The site on this helix-turn-helix protein from Clostridium poses a mixed chemical problem. Leucine, isoleucine and tyrosine side chains lie among lysines, glutamates and glutamines, so a binder has to cover nonpolar surface without stranding the polar groups beside it. The binder here is an antibody Fv. Nothing was measured experimentally: all structures and binding effects are computational predictions.

Target sequence: MSKIREIRIKSQLDTESACNKLGISKSMLYKIETGYRQPSKTLILKMSQLYQCTIEEIYKILGLVN

Starting Fv: VH: QVQLVQSGAEVKKPGSSVKVSCKASGGSISSYLISWVRQAPGQGLEWMGWIYHKFDLINYAQKFQGRVIITADESSNTAYMELNSLKSEDTAVYYCAKLDYYSSYRSSGGYTYYLRIWGQGTMVTVSS VL: DIVLTQTPLSLPVSLGDQASISCRSSQSLLYNNGNNNLHWYLQKPGQSPKLLIYKASNRDSGVPDRFSGSGSGTDFTLKISRVEAEDLGVYFCSQTGEDLRITFGAGTKLELK

The two are predicted to dock like this:
């Protein structure tokens, strides 16, 4: 299970709820959570607020910074 | 120990621009999420936008989109807010403020951002 | 955009009074993890705003215990148990919402009768 997917589950958000709140498809959420696609800057901000994580944490979890 | 020190008061003519500076100490401006908030005389607080220079992230309030430019310069450790096409309604005190968060894995709760450290404010007066 | 409505806009008091300020949000500020993204600031005359309360009920460092925040979802309250002269000024509620976009209530001026 990817770290970003674990954070979504800890935020008590199922796939449908997360997609609705983030404004993305289930396919896009899957690609982001498996590392197949990188989220946009706007989506990172929405994930930070929705998952109640800092912007830096989201970048680290997604492997976009060391 | 983080401090934000702003540039001095300015008097401007309608139609001109102003660029307010916000110099950080106690850390690197690039690592800070710096927000700009203004307050017209006798009025409330109005968020204008923020910059997170480290990640090249910038966000503007809808009202100021197209008129405001927020930047940061790592070498001078300074953030800037430029407001273009000034009107008398833009007369206000302009604040920079650092968004901060509470980090604790011992509490049941995540992280959220709030404006904890504020600059002293910069009065900008727009008059003919 | 999330609208925050504060009541009252002006609150005349005598020193030693109990004071209560309300903030109502147009949308729920309660996240699934139990956090409310609602914060309170005090702006004393001639000064920058200062954080008092974060996440609805948590006092910032150095804030006296006579200040307490409560509420959840859309309805929030700031209480001052015994008003002191240093408490006079304008109180703002604020939220940090989607995309870290920030909105403020209009403010409540706490002033002497």
């Amino acid at each position: 299970m990817s770290k970003i997917r674990e954070i979504r589950i800890k935020s008590q958000l199922d796939t449908e709820s997360a997609c609705n709140k983030l404004g993305i498809s289930k396919s896009m959420l899957y690609k982001i959570e498996t590392g197949y696609r990188q989220p946009s800057k706007t989506l990172i901000l929405k994930m930070s607020q929705l998952y109640q994580c800092t912007i830096e944490e989201i970048y680290k979890i997604l492997g976009l910074v060391n | 120990q983080v401090q934000l020190v702003q540039s001095g008061a300015e008097v401007k003519k309608p139609g001109s621009s102003v660029k307010v500076s916000c110099k950080a100490s106690g850390g690197s401006i690039s690592s800070y999420l710096i927000s700009w908030v203004r307050q017209a005389p006798g009025q409330g607080l109005e968020w204008m936008g923020w910059i997170y220079h480290k990640f090249d992230l910038i966000n503007y309030a809808q009202k100021f989109q197209g008129r405001v430019i927020i930047t940061a310069d790592e070498s001078s450790n300074t953030a800037y807010m430029e407001l273009n096409s000034l009107k008398s309604e833009d007369t206000a005190v302009y604040y920079c403020a650092k968004l901060d968060y509470y980090s604790s894995y011992r509490s049941s709760g995540g992280y959220t951002y709030y404006l904890r450290i504020w600059g002293q404010g910069t009065m900008v007066t727009v008059s003919s | 955009d999330i609208v925050l409505t504060q009541t009252p806009l002006s609150l005349p008091v005598s020193l030693g009074d109990q004071a209560s300020i309300s903030c109502r949000s147009s949308q729920s500020l309660l996240y699934n993890n139990g956090n409310n993204n609602l914060h309170w600031y005090l702006q004393k005359p001639g000064q920058s705003p200062k954080l008092l309360i974060y996440k609805a009920s948590n006092r910032d460092s150095g804030v006296p215990d006579r200040f307490s925040g409560s509420g959840s979802g859309t309805d929030f309250t700031l209480k001052i148990s015994r008003v002191e002269a240093e408490d006079l000024g304008v109180y703002f509620c604020s939220q940090t919402g989607e995309d870290l976009r920030i909105t403020f209530g209009a403010g409540t001026k706490l002033e002497l009768k």

Numbering runs sequentially along each chain and follows no antibody scheme. Binder residues are marked heavy or light, and unmarked residues belong to the target. Each trial mutates the incumbent, the best design so far.

At the start, the heavy-chain loops CDR-H2 and CDR-H3 surround target Thr54 and Ile55, with salt bridges from heavy Lys54 to Glu56 and from heavy Asp56 to Lys41. The light-chain loops CDR-L1 and CDR-L3 gather around Gln49 and Gln52.

## Trial 1: Across both chains

The mutations are heavy L57G + heavy G110P + light G97L + light D99S. Heavy Leu57 rests against Lys41 and Ile55, heavy Gly110 grazes Gln52, the backbone of light Gly97 hydrogen-bonds to Gln49, and light Asp99 lies against Lys46.

Compared with the incumbent, this set is predicted to reduce affinity sharply, and the starting design stays. No reliable pose emerges, so there are no new contacts to read. Removing the leucine side chain could cost packing, and replacing flexible glycines could distort the loops, but these effects cannot be separated.

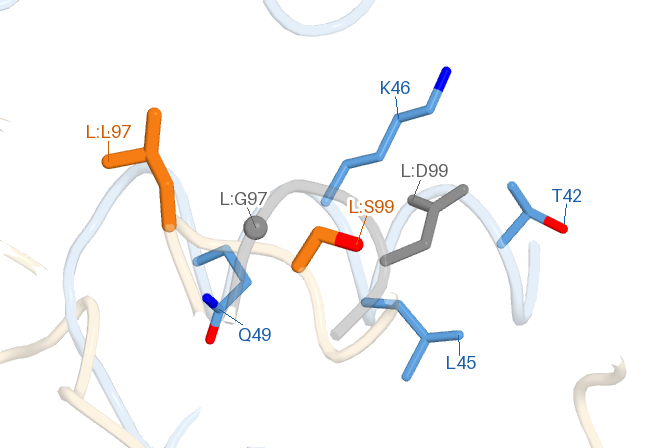
Light D99S and light G97L are laid onto the earlier pose near Thr42, Leu45, Lys46 and Gln49, with old side chains gray, new ones orange and target residues blue. The close-ups each come from a single predicted structure, whose polar contacts are dashed; only those that persist from model to model count as bonds in the text.

## Trial 2: A proline in CDR-H2

Heavy H53P replaces a histidine that makes no lasting contact with the target.

Predicted affinity for the variant stays about the same, and the incumbent is retained. The proline makes no lasting contact either. Because proline restricts the backbone, the result suggests that this loop can accommodate the constraint.

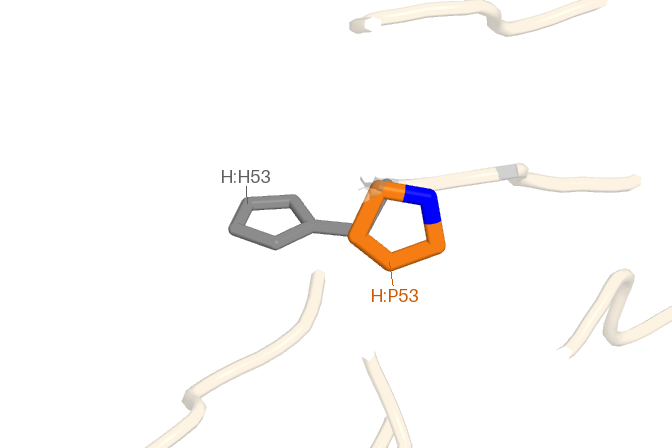
Heavy H53P is shown with no target residue close enough to draw.

## Trial 3: An aspartate in CDR-L3

Light L100D changes a leucine that sits against Gln49 and Ile55.

This variant is flagged as probably binding far more loosely than the incumbent, and it is dropped. The Fv can no longer be placed with confidence. Aspartate branches much as leucine does, but it is shorter and charged, so it probably gives up nonpolar contact while paying to shed water from its carboxylate.

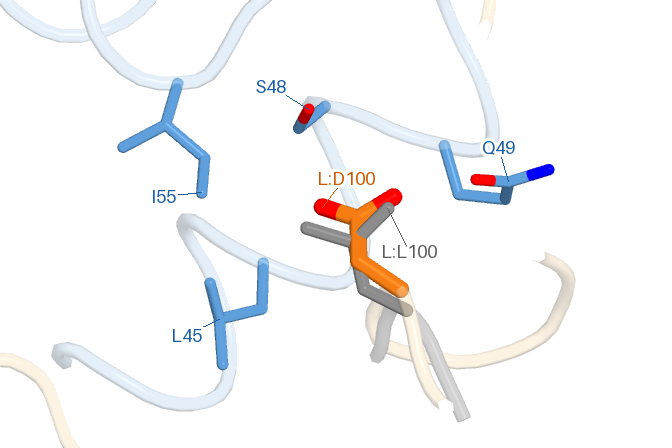
Light L100D is shown beside Leu45, Ser48, Gln49 and Ile55.

## Trial 4: Leucines to isoleucines

Next comes heavy L33I + light L100I. Heavy Leu33, in CDR-H1, only brushes Ile55, while light Leu100 contacts Gln49 and Ile55.

With both applied, binding is predicted to be enhanced, and this becomes the incumbent. Each isoleucine keeps its predecessor's partners, and heavy Phe55 loses contact with Ile55, so the contacts do not explain the gain. Branching closer to the backbone may improve the fit at either position.

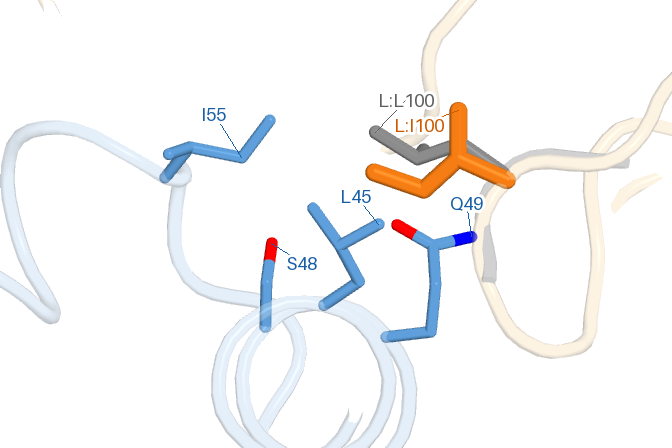
Light L100I is shown with Leu45, Ser48, Gln49 and Ile55.

## Trial 5: A tyrosine on each chain

In heavy Y101S + light Y31R, the CDR-H3 tyrosine being replaced covers Thr54, and the CDR-L1 tyrosine spans Gln49, Leu50 and Gln52.

Relative to the incumbent, the pair is predicted to reduce affinity greatly and is discarded. The serine only skims Thr54, as the arginine does Gln49 and Gln52. Heavy Phe55 regains Ile55, but heavy Tyr113 stops packing there, and the hydrogen bonds from light Asn32 to the Gln12 backbone and from light Asn35 to Gln52 disappear. One or both rings may therefore help position their neighbours.

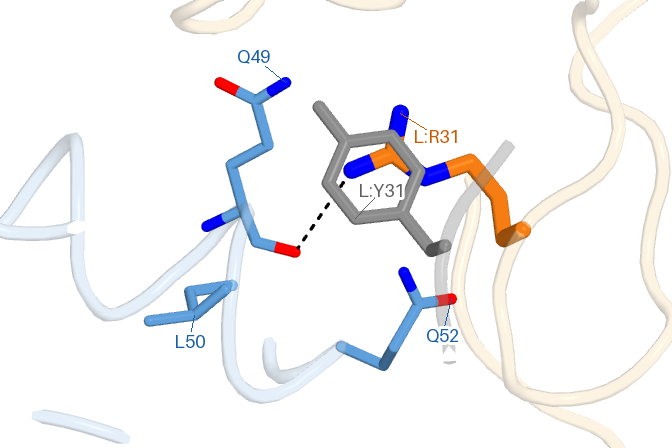
Light Y31R is shown near Gln49, Leu50 and Gln52.

## Trial 6: A ring in CDR-L3

Light T96Y replaces a threonine that hydrogen-bonds to Gln49 through its backbone.

Predicted affinity goes up, making this the incumbent. The tyrosine keeps the backbone bond and also lies against Gln49, whose methylenes and flat amide offer a plausible surface for a ring. The wider interface shifts too, which may contribute: heavy Trp50 reaches Ile55, heavy Asn59 reaches Leu45, and heavy Leu57 trades Ile55 for Tyr59. Meanwhile, light Asn33 leaves Gln52 and light Gly97 loses its bond to Gln49.

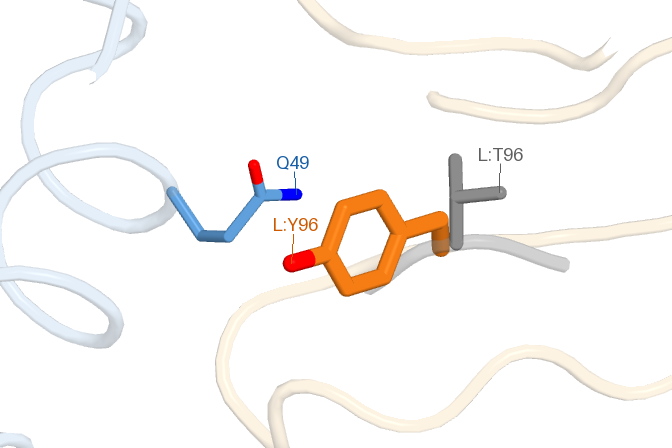
Light T96Y is shown next to Gln49.

## Trial 7: An arginine in CDR-L1

Light Y31R now appears alone. In this incumbent, light Tyr31 leans on Gln52.

The prediction flags it as probably looser than the incumbent, which stays. The arginine hydrogen-bonds to Gln49, and heavy Tyr113 and light Ile100 gain packing, but the heavy-chain contacts acquired in trial 6 vanish. A new hydrogen bond need not be a net gain, since it replaces bonds to water, and the rigid ring probably suits this spot better than a flexible, charged chain.

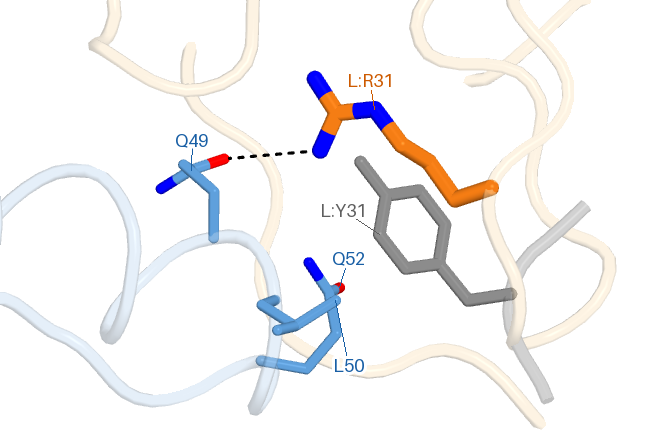
Light Y31R is shown with Gln49, Leu50 and Gln52.

## Trial 8: Heavy positions 59 and 109

Heavy N59F + heavy G109P changes a CDR-H2 asparagine that touches Leu45 and a CDR-H3 glycine that glances off Tyr51, Gln52 and Cys53.

With these applied, binding is expected to be reduced, and neither is kept. The phenylalanine finds no stable partner, and the proline only brushes Gln52. Heavy Trp50 loses Ile55, heavy Leu57 loses Tyr59, and light Asn32 loses its packing against Gln12. The ring may not fit, or the proline may bend its loop unfavorably.

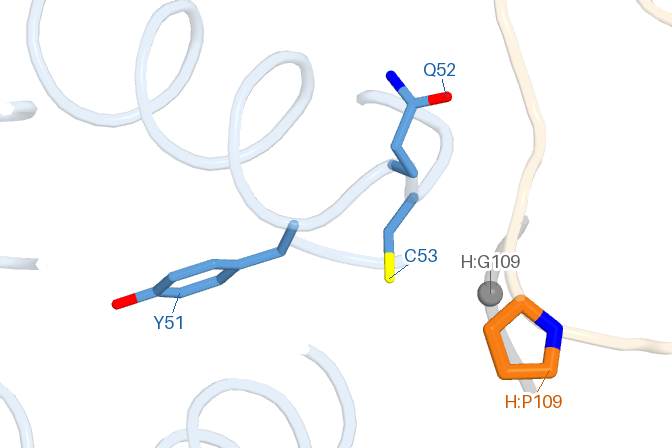
Heavy G109P is shown beside Tyr51, Gln52 and Cys53.

## Trial 9: Facing Glu56 and Gln49

Heavy K54N + light Y96T replaces the lysine paired with Glu56 and reverts the tyrosine lying against Gln49.

Predicted affinity goes down steeply, so the incumbent stands. The asparagine has no persistent target contact. The threonine keeps only the backbone bond to Gln49, and the rearrangements of trial 6 reverse. That earlier trial suggests the reversion accounts for part of the drop, and the missing salt bridge probably adds to it.

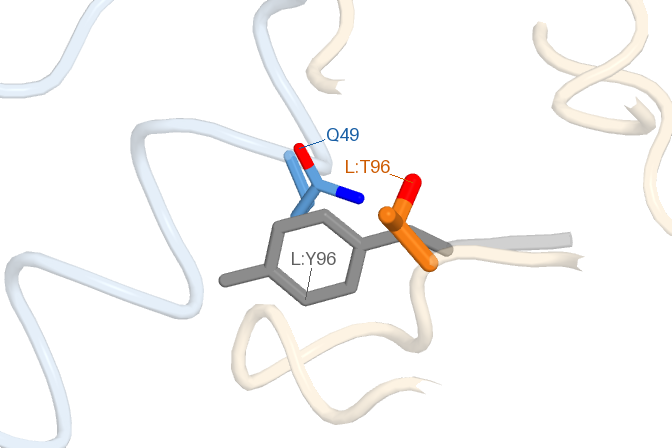
Light Y96T is shown next to Gln49.

## Trial 10: Around Gln52 and Ile55

This trial combines heavy Y52W + heavy L57V + heavy Y111N + light N35G. Heavy Tyr52 covers Ile55, and heavy Leu57 meets Lys41 and Tyr59. Heavy Tyr111 bonds backbone to backbone with Gln52, which also hydrogen-bonds to light Asn35.

Predicted affinity falls far below that of the incumbent, and the set is rejected. With no dependable pose, the cause is open. Tryptophan might crowd Ile55, while the smaller replacements might leave gaps or deprive Gln52 of a partner.

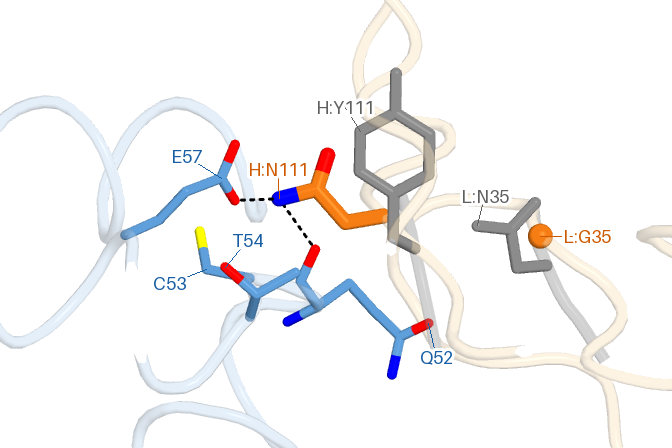
Heavy Y111N and light N35G are shown with Gln52, Cys53, Thr54 and Glu57.

## Trial 11: CDR-H2 aromatics

Heavy Y52S + heavy F55Y alters the tyrosine on Ile55 and the phenylalanine that contacts Glu56, Tyr59 and Val65.

The pair is flagged as probably binding more loosely than the incumbent and is set aside. The serine loses touch with the target, while the new tyrosine meets Ile55, Glu56 and Tyr59 but not Val65. Heavy Leu57 returns to Ile55, yet heavy Trp50 and heavy Tyr113 stop packing there, and the heavy Lys54 salt bridge breaks. Either the missing ring or the added hydroxyl could have unsettled this cluster.

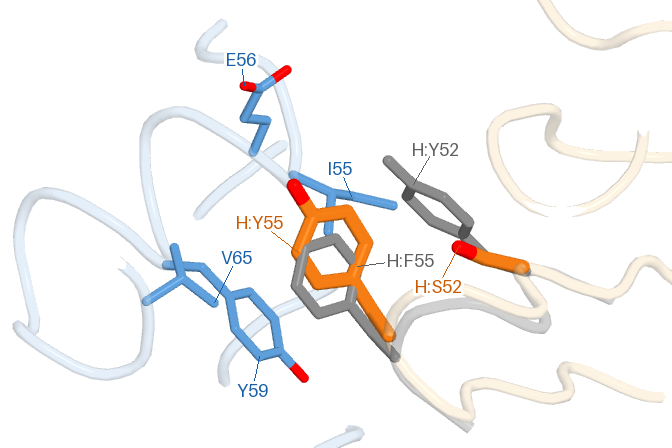
Heavy F55Y and heavy Y52S are shown near Ile55, Glu56, Tyr59 and Val65.

## Trial 12: CDR-H2 with CDR-L1

The mutations are heavy H53P + heavy K54R + heavy L57I + light N32F. Heavy His53 has no regular partner, heavy Lys54 pairs with Glu56, and heavy Leu57 touches Lys41 and Tyr59. Light Asn32 hydrogen-bonds to the backbones of Ser11 and Gln12 and rests against the latter.

With all four applied, modelled binding is enhanced, and the variant becomes the incumbent. Heavy Arg54 keeps the salt bridge and adds packing against Glu56, heavy Ile57 adds Leu45, and heavy Phe55 recovers Ile55. Light Phe32 exchanges the hydrogen bonds for contact with Ser11, Tyr51 and Gln52. Broader packing is the likely reason, though no single mutation can take the credit. Heavy Pro53, about neutral in trial 2, still stays clear of the target.

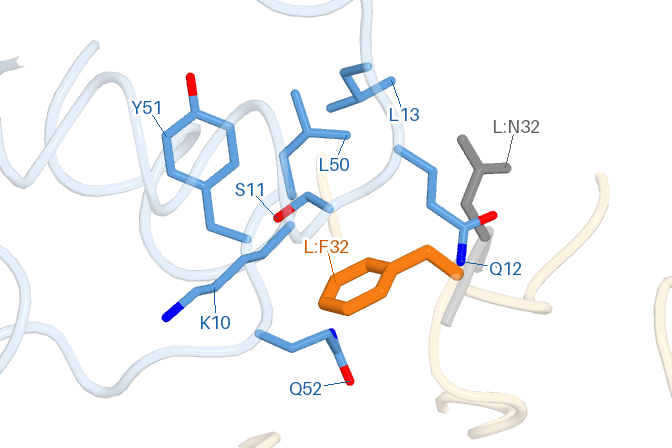
Light N32F is shown among target residues including Ser11, Gln12, Tyr51 and Gln52.

## Trial 13: Four aromatic positions

This variant carries heavy Y101F + heavy Y111D + light F32L + light Y96I. Heavy Tyr101 covers Thr54, and heavy Tyr111 lies along Thr54 and Glu57 while bonding to the Gln52 backbone. Light Phe32 meets Ser11, Tyr51 and Gln52, and light Tyr96 meets Gln49.

Compared with the incumbent, it is predicted to lose a great deal of affinity and is not kept. The Fv adopts a different pose. Heavy Phe101 contacts Ile9, Gln12, Leu13 and Asp14, and heavy Asp111 hydrogen-bonds to Thr15 but sits near the like charge of Asp14. Neither new light-chain residue holds a contact. The move suggests that the original fit has been lost.

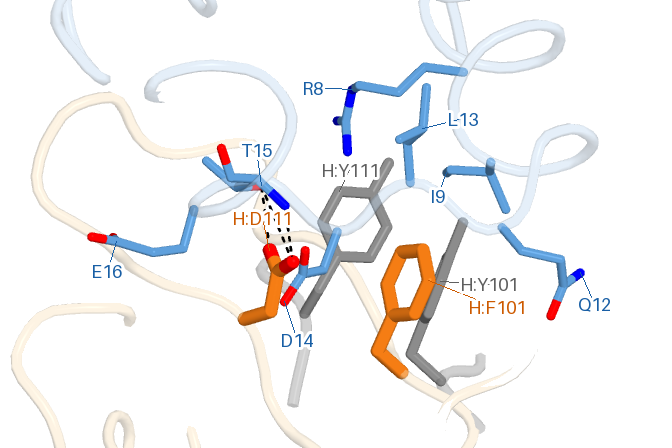
Heavy Y111D and heavy Y101F are shown near Ile9, Gln12, Leu13, Asp14 and Thr15, with the old binder laid onto the new pose.

## Trial 14: Changes in four loops

Here the set is heavy R54I + heavy Y111W + light F32V + light I100E. Heavy Arg54 pairs with Glu56, heavy Tyr111 and light Phe32 make the contacts just described, and light Ile100 now sits against Leu45 and Lys46.

Predicted affinity goes down sharply, leaving the incumbent in place. No trustworthy pose is found. Isoleucine cannot form the salt bridge, and the glutamate recalls the carboxylate of trial 3, but the changes to the aromatic residues may also contribute.

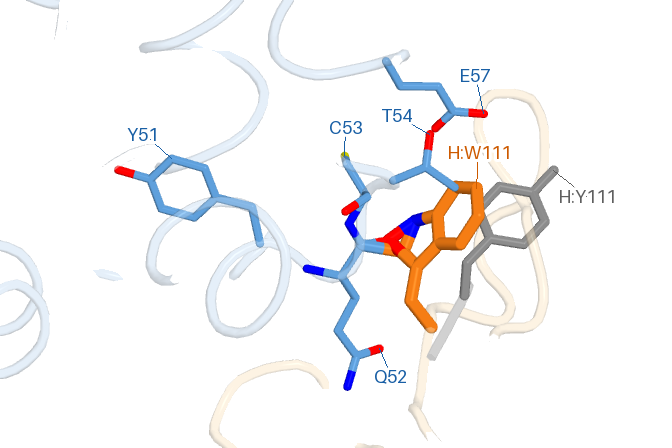
Heavy Y111W is shown with Tyr51, Gln52, Cys53, Thr54 and Glu57.

## Trial 15: Methionine and aspartate

Heavy F55M + light I100D replaces the ring spanning Ile55, Glu56, Tyr59 and Val65, along with the isoleucine against Leu45 and Lys46.

The prediction flags this pair as probably far looser than the incumbent, and it is dropped. Its placement on the target is uncertain. Aspartate at this position was enough for a large predicted loss in trial 3, so it is the likelier cause, and the methionine's own effect is unknown.

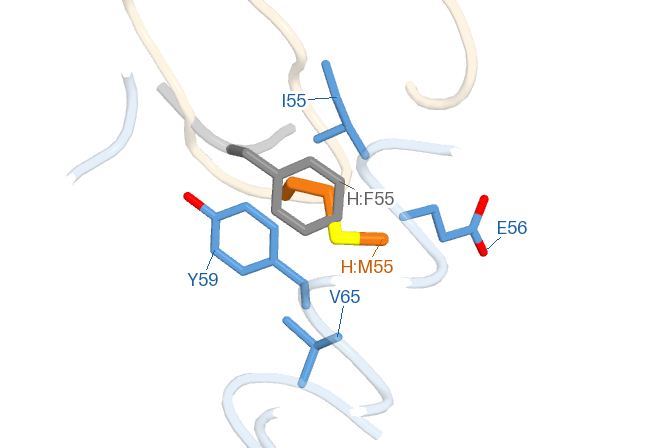
Heavy F55M is shown beside Ile55, Glu56, Tyr59 and Val65.

## What the predictions favor

The best design is the incumbent from trial 12, predicted to bind far better than the start. It carries heavy L33I + H53P + K54R + L57I and light N32F + T96Y + L100I.

Final Fv: VH: QVQLVQSGAEVKKPGSSVKVSCKASGGSISSYIISWVRQAPGQGLEWMGWIYPRFDIINYAQKFQGRVIITADESSNTAYMELNSLKSEDTAVYYCAKLDYYSSYRSSGGYTYYLRIWGQGTMVTVSS VL: DIVLTQTPLSLPVSLGDQASISCRSSQSLLYFNGNNNLHWYLQKPGQSPKLLIYKASNRDSGVPDRFSGSGSGTDFTLKISRVEAEDLGVYFCSQYGEDIRITFGAGTKLELK

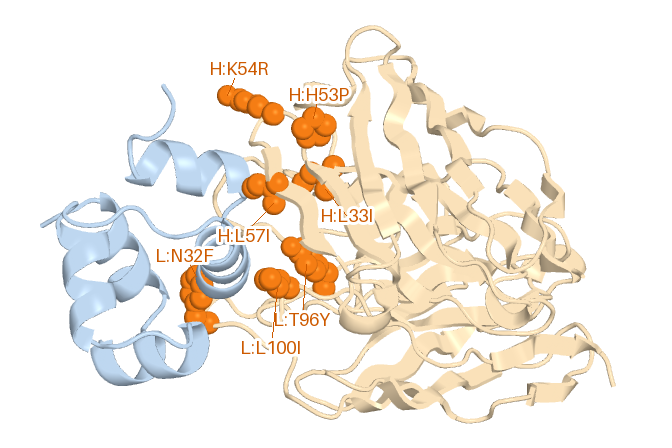
The final complex is shown with the target pale blue, the binder pale orange and side chains that differ from the start as orange spheres.

In this confidently modelled interface, the predictions favor aromatic cover over Leu45, Thr54 and Ile55, supplied by heavy-chain Trp50, Tyr52, Phe55, Tyr101, Tyr111 and Tyr113. Branched nonpolar side chains at heavy 57 and light 100 complete the patch. Rings also suit the glutamines, with light Tyr96 at Gln49 and light Tyr31 and light Phe32 at Gln52. Single mutations support both of these tyrosines, whereas the phenylalanine was tested only in company.

The favored design matches charge with charge: heavy Arg54 with Glu56, heavy Asp56 with Lys41, and light Glu98 with Lys21. It also keeps hydrogen bonds from heavy Tyr111 and heavy Tyr113 to the backbones of Gln52 and Ile55.

The clearest things to avoid are an acidic residue at light 100 and arginine at light 31. Less directly, the combined mutations argue against shrinking the contact aromatics, removing the positive charge at heavy 54, or putting proline in place of the CDR-H3 glycines.